The target was a PaaI family thioesterase from Eubacteriales: MNQTEFVEELKSVTESAAKQPERFNDRLGIYYLDCNIEEKWIELGFDVGEWSKNPSGDVHGGVICSLFDTATGMGAVALTQKNVTTTDISVSFLKPFSGTQYVFHIDYNNVGRRMVRAIGKAYDRQSGKLCATSMSSFMIVGERSMAMRV

The starting binder was a nanobody, numbered sequentially like the target: QVQLQESGGGLVQPGGSLRLSCAASGRTFSTSDMGWFRQAPGKGREFVASINWVNGVADYTDSVKGRFTISRDNAKNTMYLQMNNLKPEDTATYYCARRDRPSSDSDGELKYHWGQGTQVTVSS

In silico complex, binder last:
Amino acid sequence: MNQTEFVEELKSVTESAAKQPERFNDRLGIYYLDCNIEEKWIELGFDVGEWSKNPSGDVHGGVICSLFDTATGMGAVALTQKNVTTTDISVSFLKPFSGTQYVFHIDYNNVGRRMVRAIGKAYDRQSGKLCATSMSSFMIVGERSMAMRV
Amino acid sequence: QVQLQESGGGLVQPGGSLRLSCAASGRTFSTSDMGWFRQAPGKGREFVASINWVNGVADYTDSVKGRFTISRDNAKNTMYLQMNNLKPEDTATYYCARRDRPSSDSDGELKYHWGQGTQVTVSS
């Protein structure tokens, strides 16, 4: 897969999230920002709505974990062209998510035969401040399904 | 090395309009966020607006929503900020900014390349 194909894959995956009405991904306000196939990283944006907020008006920690899982999983599928499933995810919360839009930068440190390992960083898009980090692993579980192709 | 050049600043009365331009030269940044920041005397530099160069997704600080519009022209490698209904509190030096790419080393924030700045003064 070359860089142009990688860009089109990530745009396609983020755009097709809305094809599953009432599904979690439809609520994330996810969009493509940037990627690099040779360096093995992606950047996705999120614009989550009020449903994601805790009583203090910040994005709920569980939602933030789900954003890392979703973004990292999408990039893992695009890089491997195979189905993956999350085996572990660890998130460190550094600052409240009090802004409007966020940039999730995901580095794929190891793309092996059976496993993908990644480090994520989430930034407030306006201030540029680092708000959370993640470490995660995905198991490669088989060939890409027709559902993943939409 | 990218170079950013702002233009279009000036003196304007309250309620007036200005259009800022930022021309980029050097390497292509077709996949980067670009934006405008401003700095009033004695204050820190603050975010005004940003746009993703590829998909056109924009964001604005609350104090300028509905008054300012960011746009881009990929063919000319130029970004614009249309500023309408200007107020005295909009008086500042306005900086064009391009987000530095890629930053795999987290130093606590995203890094930017800055232009030289253009002065906007809103005064009676």
């Amino acid at each position: 897969m070359n860089q142009t194909e990688f860009v089109e894959e990530l745009k396609s995956v983020t755009e097709s999230a809305a094809k599953q009405p009432e599904r979690f991904n439809d609520r994330l306000g996810i969009y493509y920002l940037d990627c690099n196939i040779e360096e093995k990283w992606i950047e996705l944006g999120f614009d989550v709505g009020e449903w994601s907020k805790n009583p203090s008006g910040d994005v709920h920690g569980g939602v933030i974990c789900s954003l890392f899982d979703t973004a990292t999983g999408m990039g893992a599928v695009a890089l491997t062209q195979k189905n993956v499933t999350t085996t572990d995810i660890s998130v460190s919360f550094l600052k409240p998510f009090s802004g409007t839009q966020y940039v999730f930068h995901i580095d794929y440190n190891n793309v092996g035969r059976r496993m993908v390992r990644a480090i994520g960083k989430a930034y407030d898009r306006q201030s540029g401040k680092l708000c959370a980090t993640s470490m995660s692993s995905f198991m490669i579980v088989g060939e890409r399904s027709m559902a993943m192709r939409v | 090395q990218v170079q950013l050049q702002e233009s279009g600043g000036g003196l304007v009365q309250p309620g007036g309009s200005l259009r800022l331009s930022c021309a980029a030269s050097g390497r292509t940044f077709s996949t980067s966020d670009m934006g405008w920041f401003r700095q009033a005397p004695g204050k820190g530099r603050e975010f005004v607006a940003s746009i993703n160069w590829v998909n056109g997704v924009a964001d604005y600080t609350d104090s300028v929503k509905g008054r300012f519009t960011i746009s881009r022209d990929n063919a000319k490698n130029t970004m614009y900020l249309q500023m309408n209904n200007l107020k005295p509190e909009d008086t500042a030096t306005y900086y064009c900014a391009r987000r530095d790419r890629p930053s795999s080393d987290s130093d606590g924030e995203l890094k930017y390349h800055w232009g030289q700045g253009t002065q906007v003064t809103v005064s009676s």

All structures and binding changes here were computed, not measured.

## Round 1: position 109

Once the binder acquired glutamate 109 to valine, the complex was predicted to be less stable. In CDR3, Glu109 had only grazed the target's Tyr123, Gly128, Lys129 and Leu130. Losing a negative charge near that lysine may have mattered, but the variant had no reliable pose to inspect. The starting design remained the baseline.

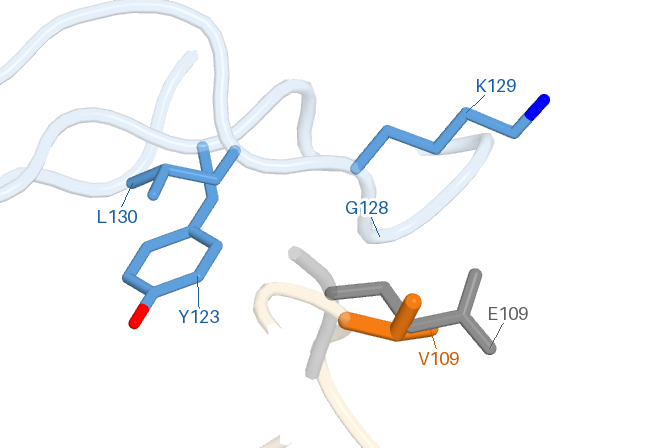
Glutamate 109 to valine near target Tyr123, Gly128, Lys129 and Leu130, with the old side chain gray, the new one orange and target residues blue. Here and below, any dashes link polar atoms that lie close in one sampled model; only those that persist from model to model count as bonds in the text.

## Round 2: positions 51 and 58

With isoleucine 51 to aspartate and alanine 58 to glycine introduced in CDR2, predicted affinity fell. Ile51 had brushed the target's Arg125, and Ala58's backbone had hydrogen-bonded to target Gln101. Glycine keeps those backbone groups but adds flexibility, which could have loosened the loop. The variant's placement was uncertain, and both replacements were dropped.

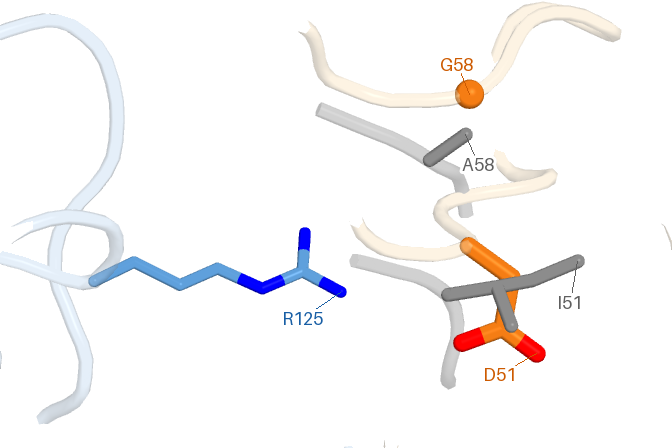
Alanine 58 to glycine and isoleucine 51 to aspartate, overlaid on the earlier pose near target Arg125.

## Round 3: positions 51 and 105

Isoleucine 51 to lysine and aspartate 105 to glutamate in the binder weakened modelled binding, so the baseline stood. Asp105, in CDR3, had made no consistent target contact, and no dependable pose emerged. Both charges had now fared poorly at 51, hinting that it suited a hydrophobic residue, though neither was tested alone.

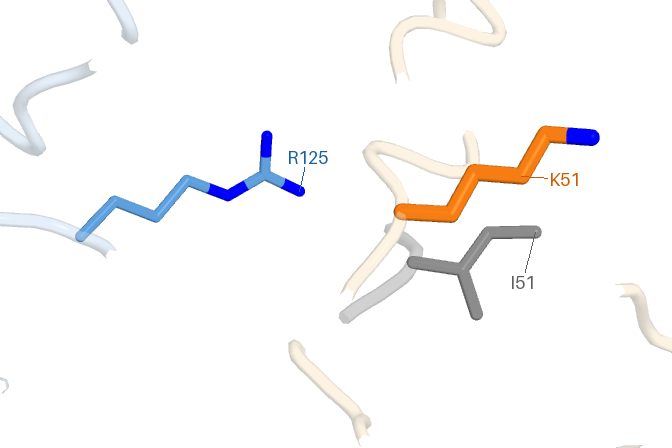
Isoleucine 51 to lysine, overlaid on the earlier pose near target Arg125.

## Round 4: positions 54 and 110

Given valine 54 to aspartate and leucine 110 to tyrosine, the binder was expected to form a less stable complex. CDR2's Val54 had rested against the target's Lys11. CDR3's Leu110 had nestled against target Tyr123 and Gly128, with a backbone-to-backbone hydrogen bond to the glycine. Either replacement might have disturbed that packing, but the new arrangement was unresolved. Neither was kept.

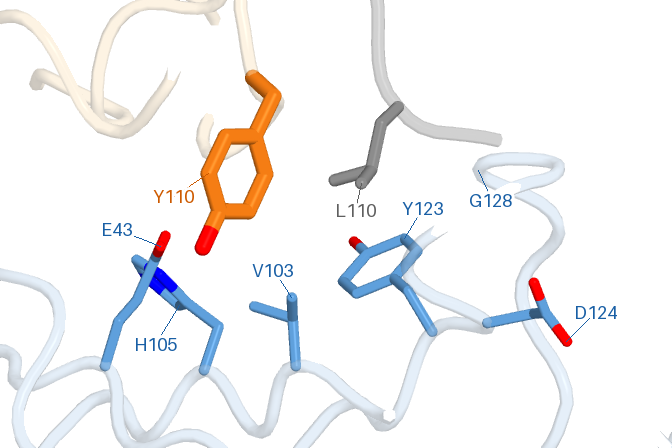
Leucine 110 to tyrosine, overlaid on the earlier pose, with target residues including Val103, Tyr123 and Gly128.

## Round 5: positions 32 and 106

With serine 32 to asparagine and serine 106 to aspartate in place, computed affinity rose. In CDR1, Asn32 lightly touched the target's Leu33 and Asp34, where serine had no regular partner. In CDR3, Ser106 had leaned on target Lys121, while Asp106 only skimmed it and Tyr123. Attraction to the lysine may have helped, although no salt bridge appeared. The pair entered the baseline together.

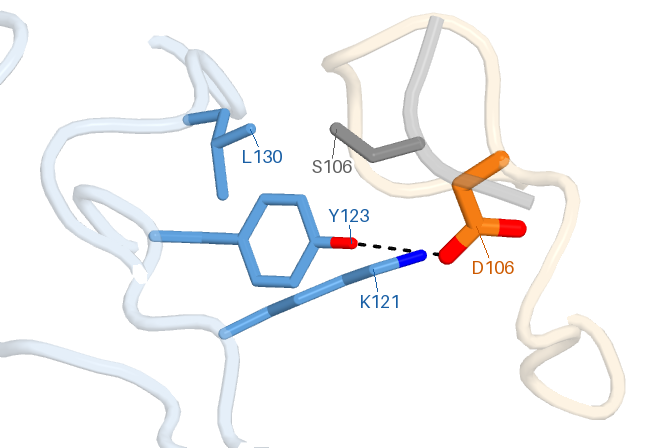
Serine 106 to aspartate beside target Lys121, Tyr123 and Leu130.

## Round 6: positions 57 and 104

Valine 57 to threonine and serine 104 to proline sharply weakened predicted binding. CDR2's Val57 had been in faint contact with the target's Gln101 and Arg125, and CDR3's Ser104 had made a backbone hydrogen bond to target Lys121. Threonine adds polarity and proline restricts the backbone, but without a trustworthy pose the cause was unclear. The baseline was unchanged.

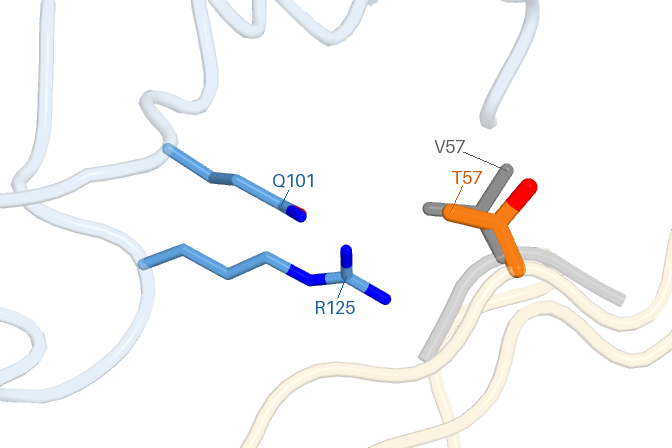
Valine 57 to threonine, overlaid on the earlier pose near target Gln101 and Arg125.

## Round 7: position 102

After the binder acquired proline 102 to leucine, the modelled complex was much less stable. Pro102, in CDR3, had sat against the target's Trp41 and His105. Its compact ring probably both fitted these aromatic side chains and held the loop in shape. The leucine variant could not be placed reliably, so proline stayed.

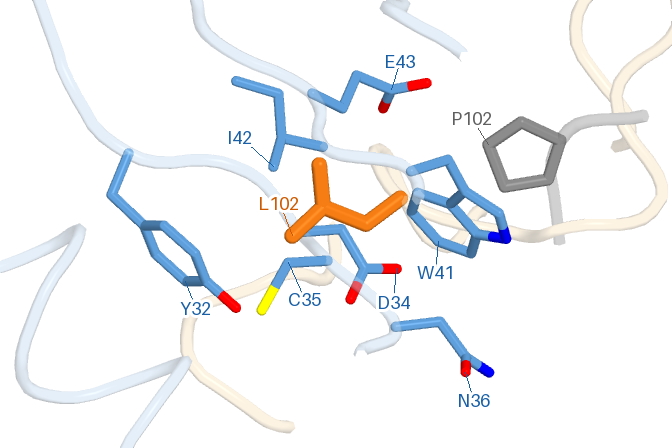
Proline 102 to leucine, overlaid on the earlier pose, with target residues including Asp34, Trp41 and Glu43.

## Round 8: position 104

With serine 104 to proline introduced alone, predicted affinity rose, and the variant became the baseline. The backbone hydrogen bond to target Lys121 faded to a light touch. Hydrogen bonds from binder Ser50 to target Arg125 and binder Gly108 to target Leu130 also disappeared. The contacts did not explain the gain, though a stiffer CDR3 might. This result implicated Thr57, alone or combined with proline, in round 6.

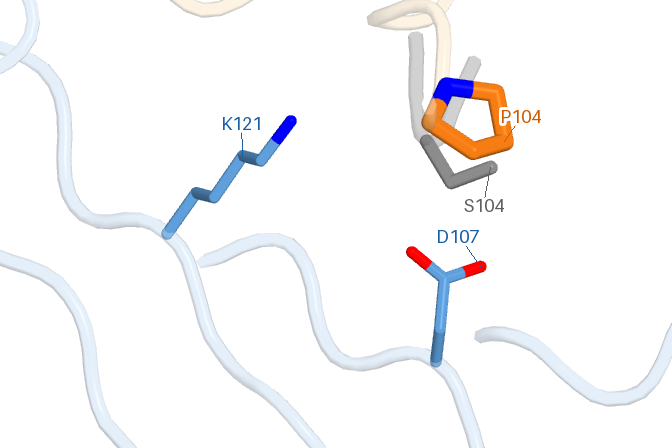
Serine 104 to proline near target Asp107 and Lys121.

## Round 9: position 110

Leucine 110 to tryptophan in the binder greatly weakened computed binding and was discarded. Leucine had combined packing against target Tyr123 and Gly128 with a backbone bond to the latter, while tryptophan gave no convincing pose. Together with the tyrosine in round 4, this suggested little room for an aromatic ring.

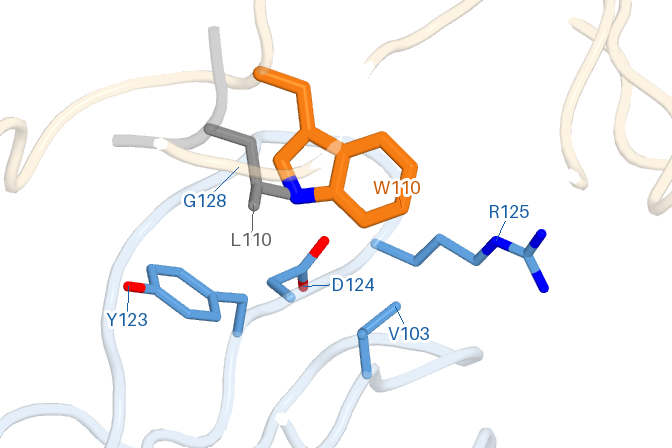
Leucine 110 to tryptophan, with target residues including Val103, Tyr123 and Gly128.

## Round 10: position 33

Once the binder carried aspartate 33 to leucine, the complex was predicted to be more stable. This CDR1 residue traded a salt bridge with target Arg125 for packing against target Leu33 and Asp34. Removing an acid near the target's Asp34 and Glu43 may have eased repulsion.

Elsewhere, binder Thr31 settled against target Trp41, and framework Phe47 against target Gln101 and Arg125. The binder's Asn32 and Asn52 lost contacts with target Leu33, as did Val54 with target Lys11. The leucine was carried forward.

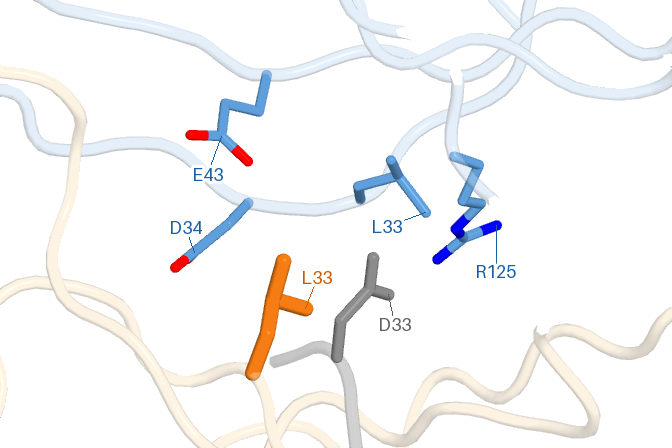
Aspartate 33 to leucine among target Leu33, Asp34, Glu43 and Arg125.

## Round 11: positions 30 and 112

With serine 30 to valine and tyrosine 112 to glycine introduced, modelled affinity fell steeply. CDR1's Ser30 had only grazed the target's Trp41, and CDR3's Tyr112 the target's Arg125. Such light contacts did not account for the drop, and the variant's pose was uncertain. Perhaps the tyrosine had supported the loop itself. Both replacements were set aside.

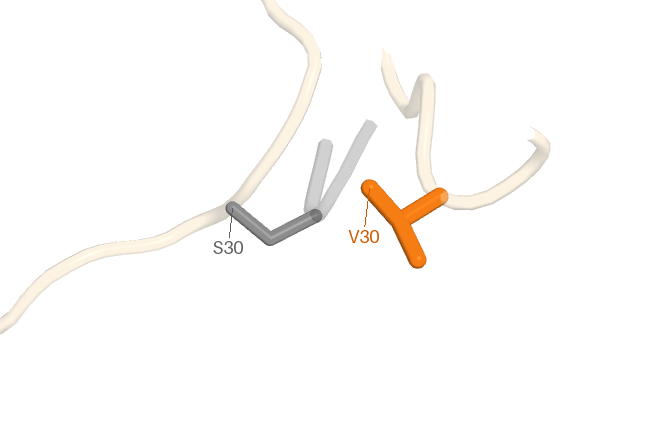
Serine 30 to valine, overlaid on the earlier pose, with no target residue close enough to draw.

## Round 12: positions 50 and 55

Serine 50 to glycine and asparagine 55 to valine, both in CDR2, strengthened predicted binding. Ser50's hydrogen bond to target Arg125, present again in the baseline, dwindled to slight contact. Position 55 swapped a hydrogen bond to target Tyr32 for packing against it, plausibly a good use of a nonpolar side chain. Binder Leu33 lost its packing on target Leu33, and binder Phe47 on target Gln101. Both replacements joined the baseline, their contributions unseparated.

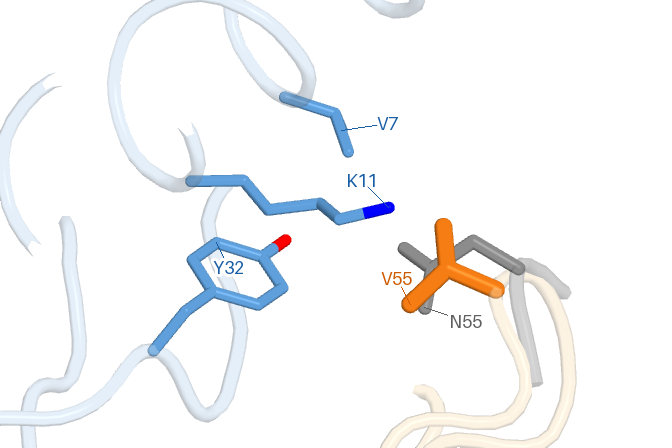
Asparagine 55 to valine near target Val7, Lys11 and Tyr32.

## Round 13: positions 107 and 110

When the binder acquired aspartate 107 to threonine and leucine 110 to isoleucine, the computed complex was about as stable as before. Thr107 brushed target Leu130 as aspartate had. Ile110 preserved leucine's packing and backbone bond, consistent with a site suited to aliphatic side chains of that size. Binder Arg101 lost its contacts with target His105. The baseline was retained.

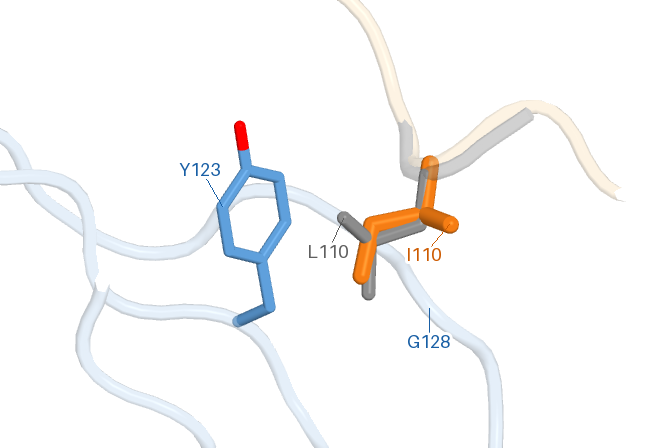
Leucine 110 to isoleucine beside target Tyr123 and Gly128.

## Round 14: positions 99 and 109

With arginine 99 to tyrosine and glutamate 109 to phenylalanine introduced in CDR3, predicted affinity fell sharply, and neither was kept. Arg99's salt bridge with target Glu43 became a hydrogen bond, while Phe109 lay against target Lys129, which glutamate had merely skimmed. Framework Lys65 also lost its salt bridge with target Asp47. New backbone bonds to target Leu130 and Arg125 apparently could not offset the lost charge pairing.

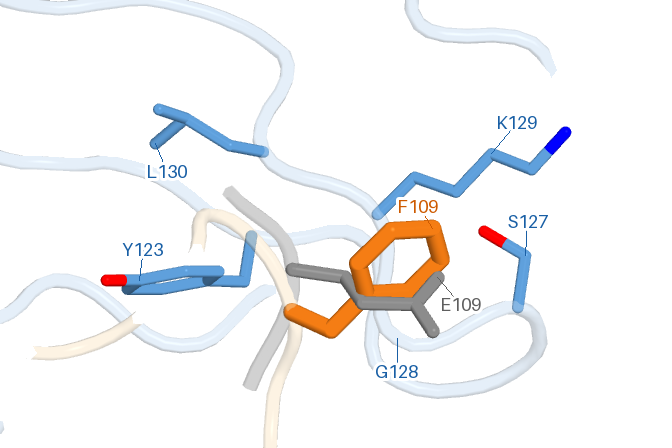
Glutamate 109 to phenylalanine, with target residues including Tyr123, Lys129 and Leu130.

## Round 15: positions 50 and 101

Glycine 50 to aspartate and arginine 101 to leucine greatly weakened modelled binding, leaving the baseline intact. Asp50 gained a salt bridge with target Arg125. CDR3's Arg101, however, had lain against target Trp41 and His105, hydrogen-bonded to the histidine and formed a salt bridge with target Asp107. Leucine kept only the tryptophan contact, and the bridge from binder Lys65 to target Asp47 vanished too. Losing arginine seemed the likelier cause, though it was not isolated.

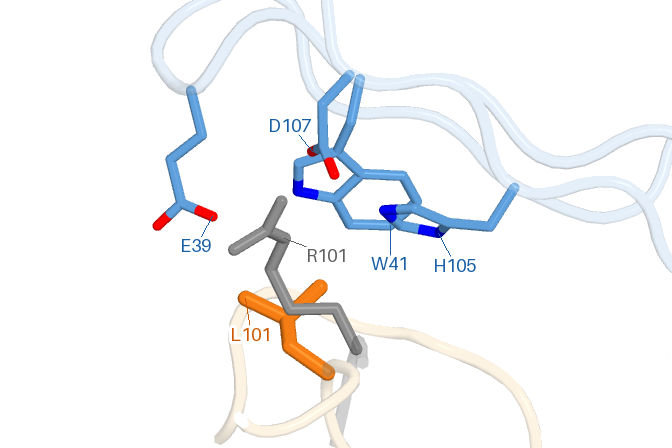
Arginine 101 to leucine among target Glu39, Trp41, His105 and Asp107.

## What this target wants

The best design came from round 12 and carried Asn32, Leu33, Gly50, Val55, Pro104 and Asp106. It had a confidently modelled interface and was predicted to bind far better than the start: QVQLQESGGGLVQPGGSLRLSCAASGRTFSTNLMGWFRQAPGKGREFVAGINWVVGVADYTDSVKGRFTISRDNAKNTMYLQMNNLKPEDTATYYCARRDRPSPDDDGELKYHWGQGTQVTVSS

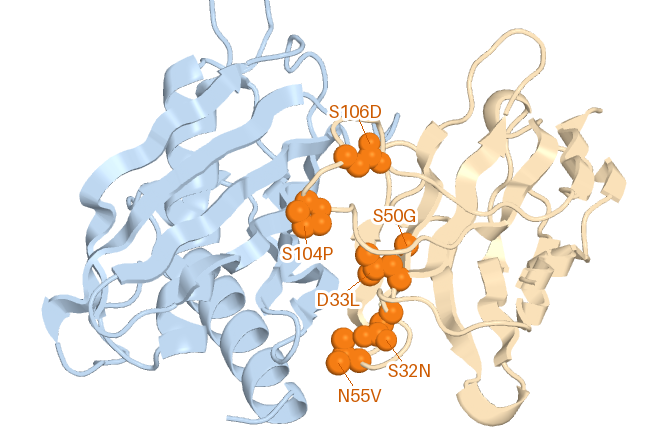
The final complex, with the target pale blue, the binder pale orange and side chains that differ from the start as orange spheres.

In CDR3, the predictions favored arginines at 99 and 101, facing the target's Glu43 and Asp107. They also favored proline at 102 against target His105 and Tyr123, and a medium aliphatic residue at 110 against target Tyr123 and Gly128. Proline suited 104, whose backbone hydrogen-bonded to target Lys121 in the final model, as did those of binder Ser103 and Asp106.

Elsewhere, the favored design placed Leu33 and the hydrogen-bonding Asn32 and Asn52 at the target's Asp34, and valines 55 and 57 against target Tyr32. Binder Asp59 and Lys65 paired with target Arg125 and Asp47.

The predictions argued against leucine at 102, valine at 109 and aromatic bulk at 110. More tentatively, from paired replacements, they discouraged a charge at 51, threonine at 57, glycine at 112 and the loss of either CDR3 arginine at 99 or 101.